# Substitutions in a minibinder against a Cyclobacteriaceae Fic/DOC family protein

The target was a Fic/DOC family protein from Cyclobacteriaceae, possibly a single domain of it. The modeled site combined helices and loops from two stretches of its chain, one near each end.

Target sequence: MDWLNHFAKGLELLDDYDHENLDKKGLSKRQANYPELSDYKMVILAMRSDFESGVFGKEKDGSFESAISQITKGFGDEDFYPTLEEKAATLLYLIVKNHGFVDGNKRIAAACFLLFLQSNDLLHNSEGISIISNDALASLTLFLASSKPDEMDTVKKLVISVLNRNN

The starting binder had 82 residues and three helices: SEERLKKLEERLKKKFGRKFKRVKKEFEEPGLSDEEKRKVNEKFDSLLLQVIFYVFADGDDDFDGISVKEFLSVLKRVIESV

Predicted starting complex, target first:
Amino acid sequence: MDWLNHFAKGLELLDDYDHENLDKKGLSKRQANYPELSDYKMVILAMRSDFESGVFGKEKDGSFESAISQITKGFGDEDFYPTLEEKAATLLYLIVKNHGFVDGNKRIAAACFLLFLQSNDLLHNSEGISIISNDALASLTLFLASSKPDEMDTVKKLVISVLNRNN
Amino acid sequence: SEERLKKLEERLKKKFGRKFKRVKKEFEEPGLSDEEKRKVNEKFDSLLLQVIFYVFADGDDDFDGISVKEFLSVLKRVIESV
Repeated sequence: MDWLNHFAKGLELLDDYDHENLDKKGLSKRQANYPELSDYKMVILAMRSDFESGVFGKEKDGSFESAISQITKGFGDEDFYPTLEEKAATLLYLIVKNHGFVDGNKRIAAACFLLFLQSNDLLHNSEGISIISNDALASLTLFLASSKPDEMDTVKKLVISVLNRNN
Repeated sequence: SEERLKKLEERLKKKFGRKFKRVKKEFEEPGLSDEEKRKVNEKFDSLLLQVIFYVFADGDDDFDGISVKEFLSVLKRVIESV
């Protein structure tokens, strides 16, 4: 088992999952720097030119904007999502699950997640290495998309744990 | 069910077991630099994505209704068996 613990940080998560030891809370309690809705839309627009889909990023309703707004909400002085990691995990989850676009929901969710992390100096660790590989992010995004409604807390904890342990 | 999860485990071992064994052997090579270890970890991440896609994205009826919890349990057993 020792090679699994050293082999990939993702395998640490599998072991922690079995022992109910996933992180519930993020480590970064500092004030969030929220990208504007227009910043997210600029990223989506740039992705459209790269993929050439005619309906990529076409919104069906207001649920994308609702997801962006949700991570900023709170009661009194307390945010509903008090850490940057919880905000990022919630953003990724809501964009995927709200399914607010005709096409591109998973890719858009991943890009918005990365933009939020970048805006808050969480995209790279202290060695300049990306906090998450492209394939690991794709895997998490597929997990979120495939998760059942009663698995929301578990899949959000997986994302939080990745962010906590890779930084 | 337990029978369904056992069938999933057997299919994942058959389809991906050799690939996991190869990545394990690459990680266990003596004298790997930190860069070489990172490259092996990237191969592992890519292999995990292939497995997740096979189970959740390809629409195989045998895997319909598999929870993330059930999948992770089976995946861990497959990797440990290598």

All structures and effects on binding described here were computed, and none was tested in an experiment. Each trial made a substitution in the incumbent, meaning the best design so far, and was compared with it.

## Trial 1: F44->M

F44->M, in binder helix 2, was predicted to be deleterious. It exchanged a rigid aromatic ring for a slimmer, flexible side chain. Neither the starting design nor the variant could be placed reliably on the target, so contacts could not explain the result. The starting design remained the incumbent.

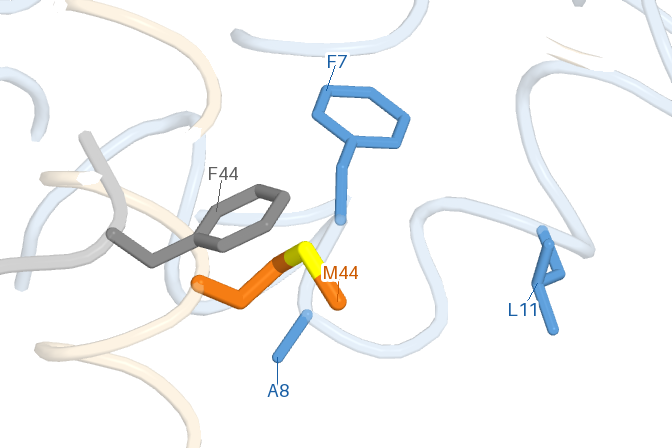
Binder F44->M near target F7, A8 and L11, with the old side chain in gray, the new one in orange and target residues in blue. Each close-up shows one of several predicted models, with close polar atoms joined by dashes; a bond that most other predictions lack is treated as absent in the text.

## Trial 2: I79->Y

In helix 3, I79->Y was also predicted to be deleterious and was dropped. Tyrosine added bulk and a polar hydroxyl at an aliphatic position, but with no dependable binding geometry for either design, the cause stayed unclear.

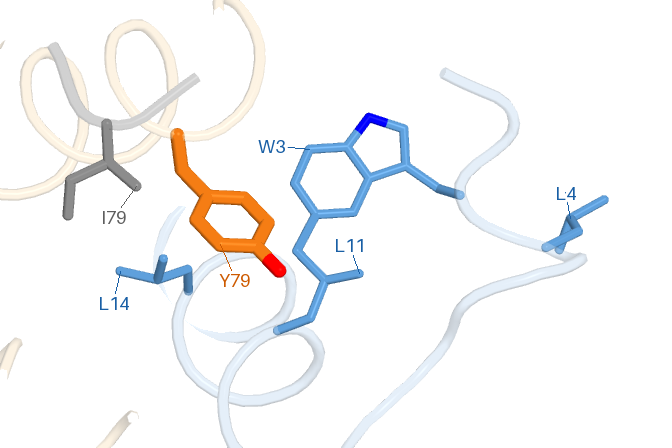
Binder I79->Y with target W3, L4, L11 and L14.

## Trial 3: F53->R

The helix 2 substitution F53->R was predicted to be strongly beneficial. The binder went from an uncertain placement to a well-defined one, although R53 itself only grazed target L142.

So slight a contact did not explain so large a gain. One possibility was that a charged side chain, comfortable in water, suited the rim of the interface, where an exposed phenylalanine might have encouraged competing orientations. The variant became the incumbent.

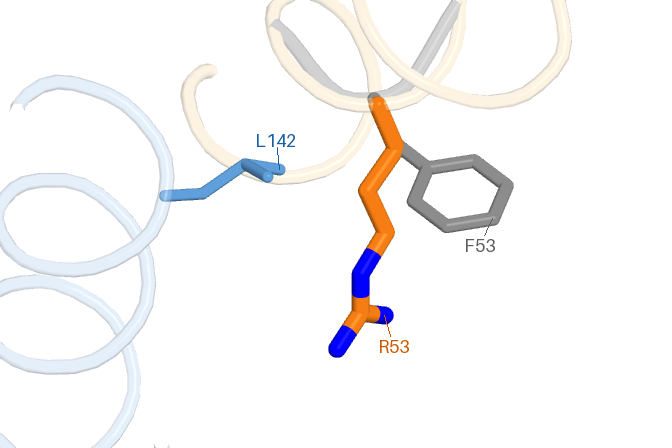
Binder F53->R beside target L142.

## Trial 4: L72->F

The prediction for L72->F, in helix 3, was deleterious. Leucine had rested against target L14, Y17 and F143, a hydrophobic patch joining the two stretches of the site. Phenylalanine kept those partners and also reached target L158. The added contact brought no advantage, perhaps because a flat ring fitted the space less well than a branched chain, and L72 stayed.

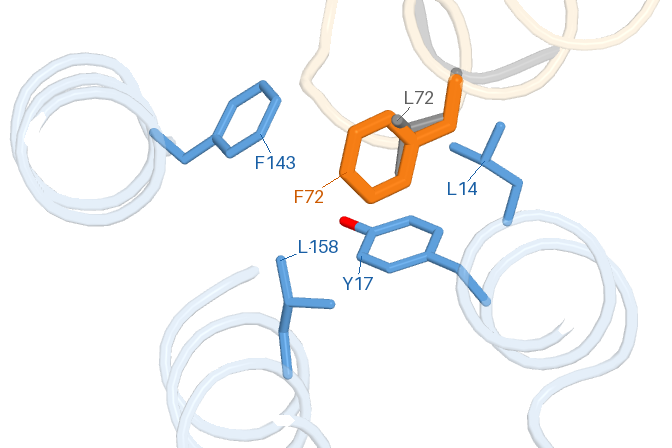
Binder L72->F among target L14, Y17, F143 and L158.

## Trial 5: V68->E

V68->E, at the start of helix 3, was predicted to be strongly deleterious. Valine had packed against target F143 and S147, with a backbone hydrogen bond to target E151. With glutamate, the binder no longer had a reliable placement. The likely costs were stripping water from a carboxylate and bringing it close to the target's acidic E151. The incumbent kept its valine.

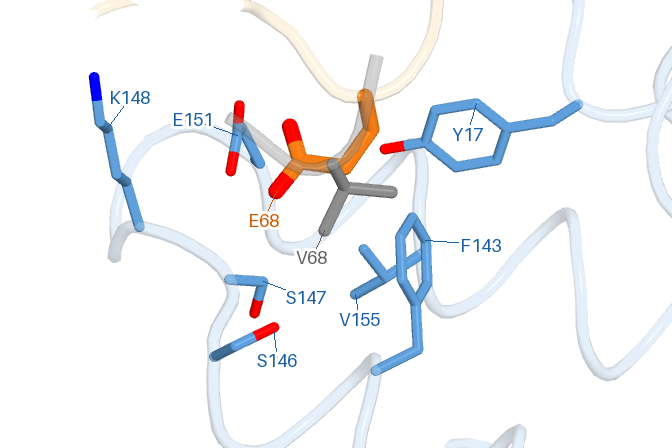
Binder V68->E with surrounding target residues, including F143, S147 and E151.

## Trial 6: D45->V

A strongly deleterious effect was predicted for D45->V in helix 2. Aspartate had formed a hydrogen bond with target S133, which a valine side chain could not supply, and the variant's position on the target became uncertain. That polar contact may have helped hold the helix in register, and valine's modest helix propensity could have added to the cost. D45 was retained.

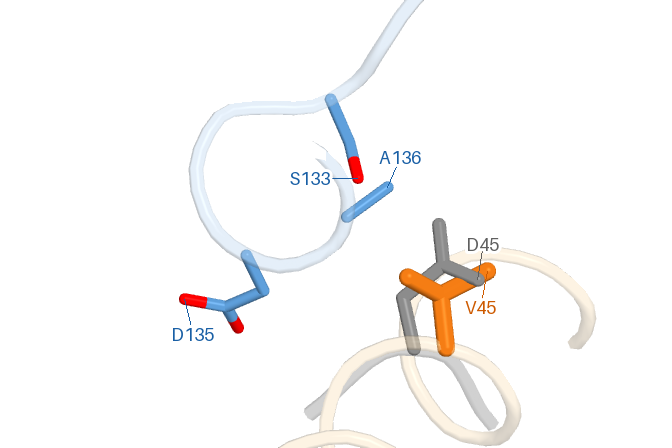
Binder D45->V near target S133, D135 and A136, with the variant superimposed on the earlier design's pose.

## Trial 7: L72->Y

Back in helix 3, L72->Y was predicted to be deleterious. Tyrosine preserved leucine's contacts with target L14 and F143 and gained target L158, but lost target Y17. Since phenylalanine had also fallen short, the hydroxyl alone was an unlikely explanation. Ring size or shape accounted better for both results, and leucine again stayed.

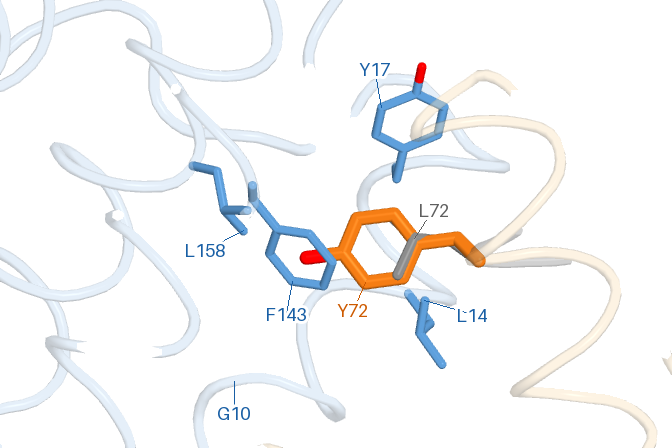
Binder L72->Y with target G10, L14, Y17, F143 and L158.

## Trial 8: E28->K

The charge reversal E28->K, in helix 1, was predicted to be beneficial. Glutamate had only brushed target W3, whereas lysine packed against it, and binder K24 gained a contact with target F7. Lysine's long hydrocarbon stem and positive charge plausibly made it a better neighbor for the electron-rich tryptophan ring. K28 was carried forward with R53.

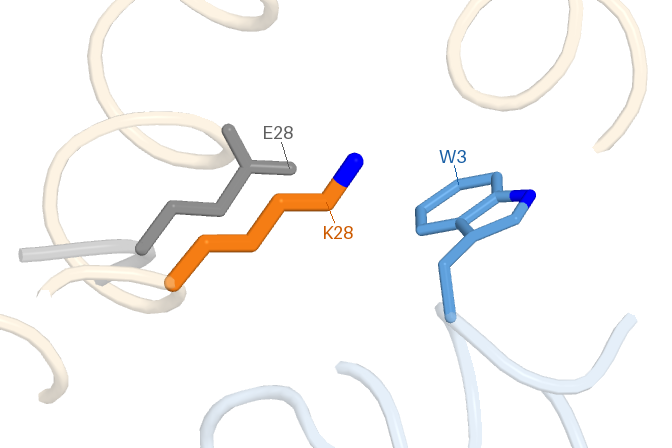
Binder E28->K beside target W3, with the old binder superimposed on the new pose.

## Trial 9: V68->I

V68->I, which added one carbon at the start of helix 3, was predicted to be deleterious. Isoleucine retained the packing on target F143 and S147 and the backbone hydrogen bond to target E151, and now packed against E151 as well. However, binder F56 lost its contact with target F143. This suggested a snug space where extra volume disturbed a neighbor, and the incumbent stood.

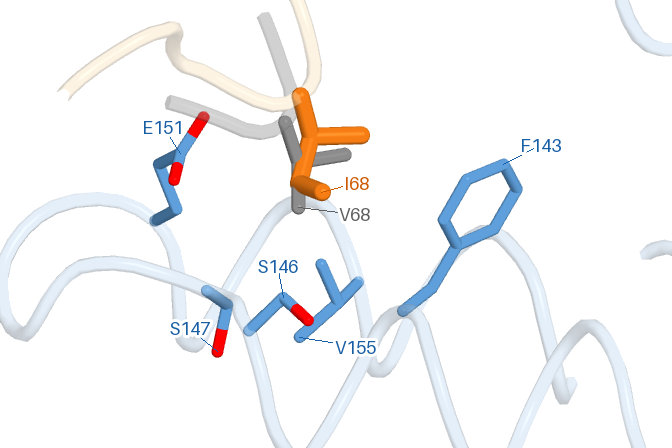
Binder V68->I amid target F143, S146, S147, E151 and V155.

## Trial 10: R38->Y

In helix 2, R38->Y was predicted to be strongly deleterious and was discarded. Both side chains lay against target I129, but in the variant binder F27 lost contact with target H6. A stiff ring may have seated the binder differently from a flexible arginine, or the missing charge may have mattered. The contacts explained little of the penalty's size.

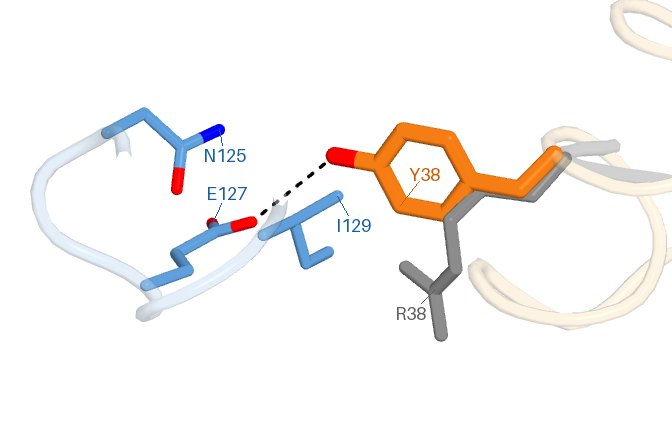
Binder R38->Y near target N125, E127 and I129.

## Trial 11: I52->S

I52->S, also in helix 2, was predicted to be strongly beneficial. Isoleucine had touched target S139, L142 and F143, while serine touched only F143. Its neighbors took up the other partners: binder L48 packed against target S139, binder L49 made a backbone hydrogen bond to that same serine, and binder F56 reached target L142. The contact between binder K24 and target F7 disappeared.

A reasonable reading was that isoleucine had propped the helix away from the target, and a smaller residue let it settle. S52 joined K28 and R53 in the new incumbent.

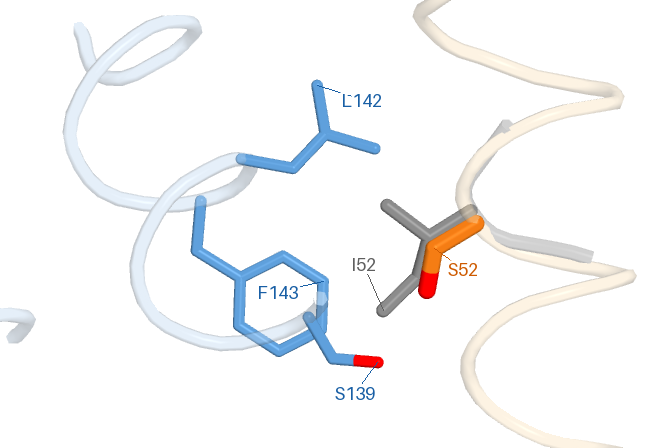
Binder I52->S with target S139, L142 and F143.

## Trial 12: F56->L

Further along helix 2, F56->L was predicted to be roughly neutral. Like phenylalanine, leucine contacted target L142, F143 and S146, suggesting that this patch did not require an aromatic ring. Binder N41 and K69 lost their hydrogen bonds to target K9 and Y17, respectively, and binder S52 lost its packing on target F143, with little net effect. The incumbent kept F56.

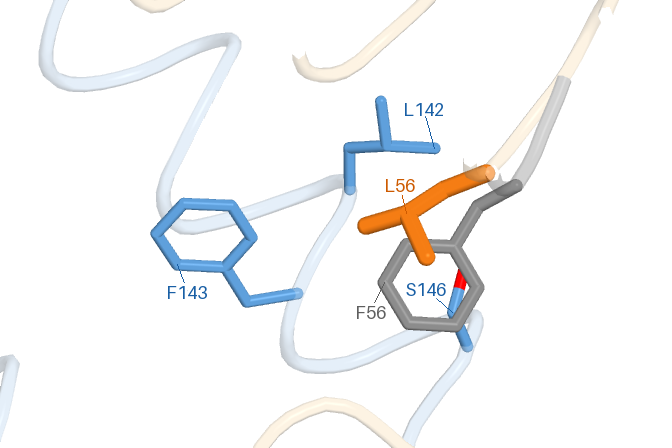
Binder F56->L alongside target L142, F143 and S146.

## Trial 13: K37->Q

An essentially neutral effect was predicted for K37->Q in helix 2. Neither residue made a persistent contact with the target, which probably explained the tolerance. The hydrogen bond from binder N41 to the backbone of target K9 again vanished without an evident penalty. The substitution was not carried forward.

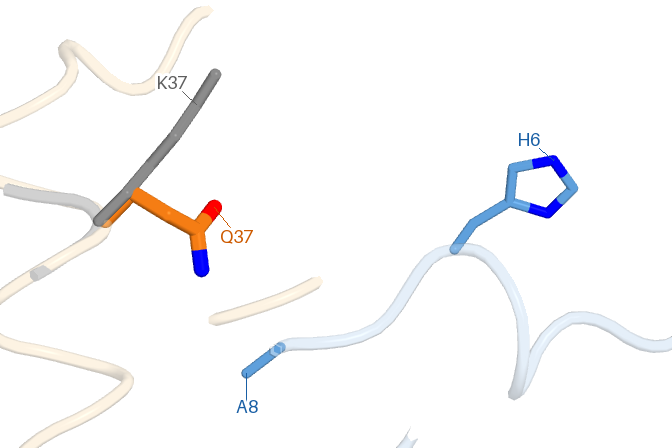
Binder K37->Q with target H6 and A8.

## Trial 14: V68->R

V68->R was predicted to be strongly deleterious. In the incumbent, this helix 3 valine sat among target F143, S146, S147 and V155 and kept its backbone hydrogen bond to target E151. Arginine left the binder without a dependable pose, despite the nearby acid. Both charges and the slightly larger isoleucine had now fared worse, pointing to a preference for a compact, nonpolar side chain. V68 stayed.

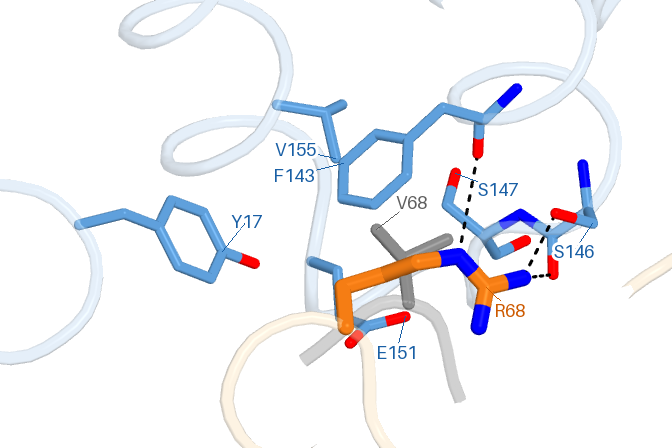
Binder V68->R with nearby target residues, including F143, S146, S147, E151 and V155.

## Trial 15: L48->E

For L48->E, in helix 2, the prediction was strongly deleterious. Leucine had leaned on target S139, but glutamate found no lasting partner and the binder shifted. Binder F44 lost its packing on target G10, and the hydrogen bonds from binder N41 to target K9 and binder L49 to target S139 were lost too. A charge on this face of the helix probably resisted burial, disturbing contacts with both stretches of the site. The incumbent was unchanged.

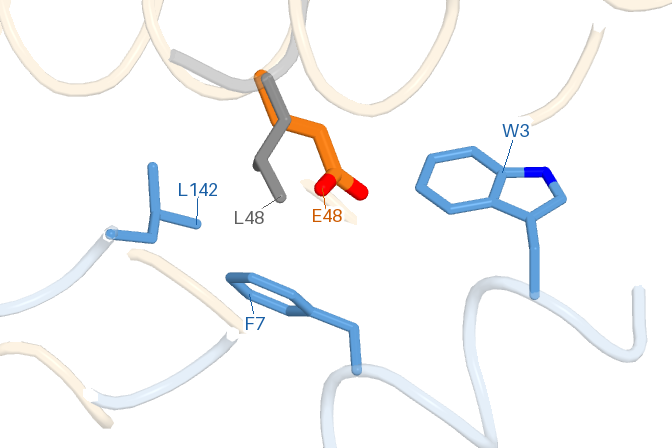
Binder L48->E with target W3, F7 and L142, with the old binder superimposed on the new pose.

## The final design: E28->K + I52->S + F53->R

The best design overall came from trial 11. Together, its substitutions were predicted to be strongly beneficial relative to the start, and its interface was modeled with confidence.

Final sequence: SEERLKKLEERLKKKFGRKFKRVKKEFKEPGLSDEEKRKVNEKFDSLLLQVSRYVFADGDDDFDGISVKEFLSVLKRVIESV

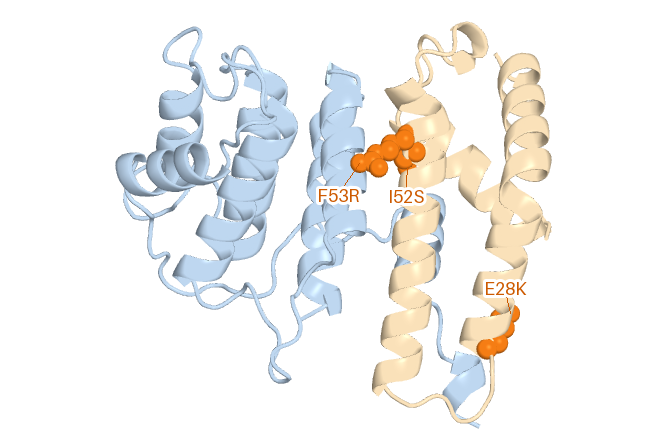
The final complex, with the target in pale blue, the binder in pale orange and the side chains from E28->K + I52->S + F53->R as orange spheres.

## What the target wanted from a binder

The predictions favored a closely fitted, mostly hydrophobic center around target F143, formed by binder S52, F56, V68, F71 and L72. Size appeared to matter: serine was preferred to isoleucine at binder position 52, valine did best at 68 and leucine at 72, while 56 accepted phenylalanine or leucine. Binder F44, L75 and I79 extended the nonpolar surface over target G10, L11 and L14, and binder L48 covered target S139.

Around that center, the models favored a hydrogen-bonding aspartate at binder position 45 for target S133, lysine at 28 against target W3, and arginine at 38 and 53. Binder F27 packed against the target's H6 to A8 loop, and binder K76 formed salt bridges with target D15 and D18, though neither binder position was varied.

The predictions argued against charge or extra bulk at binder position 68, an acid at 48, valine at 45, methionine at 44, and the aromatic residues tried at 38, 53, 72 and 79. Overall, they favored side chains that let their neighbors sit well on the target, even at the price of fewer contacts of their own.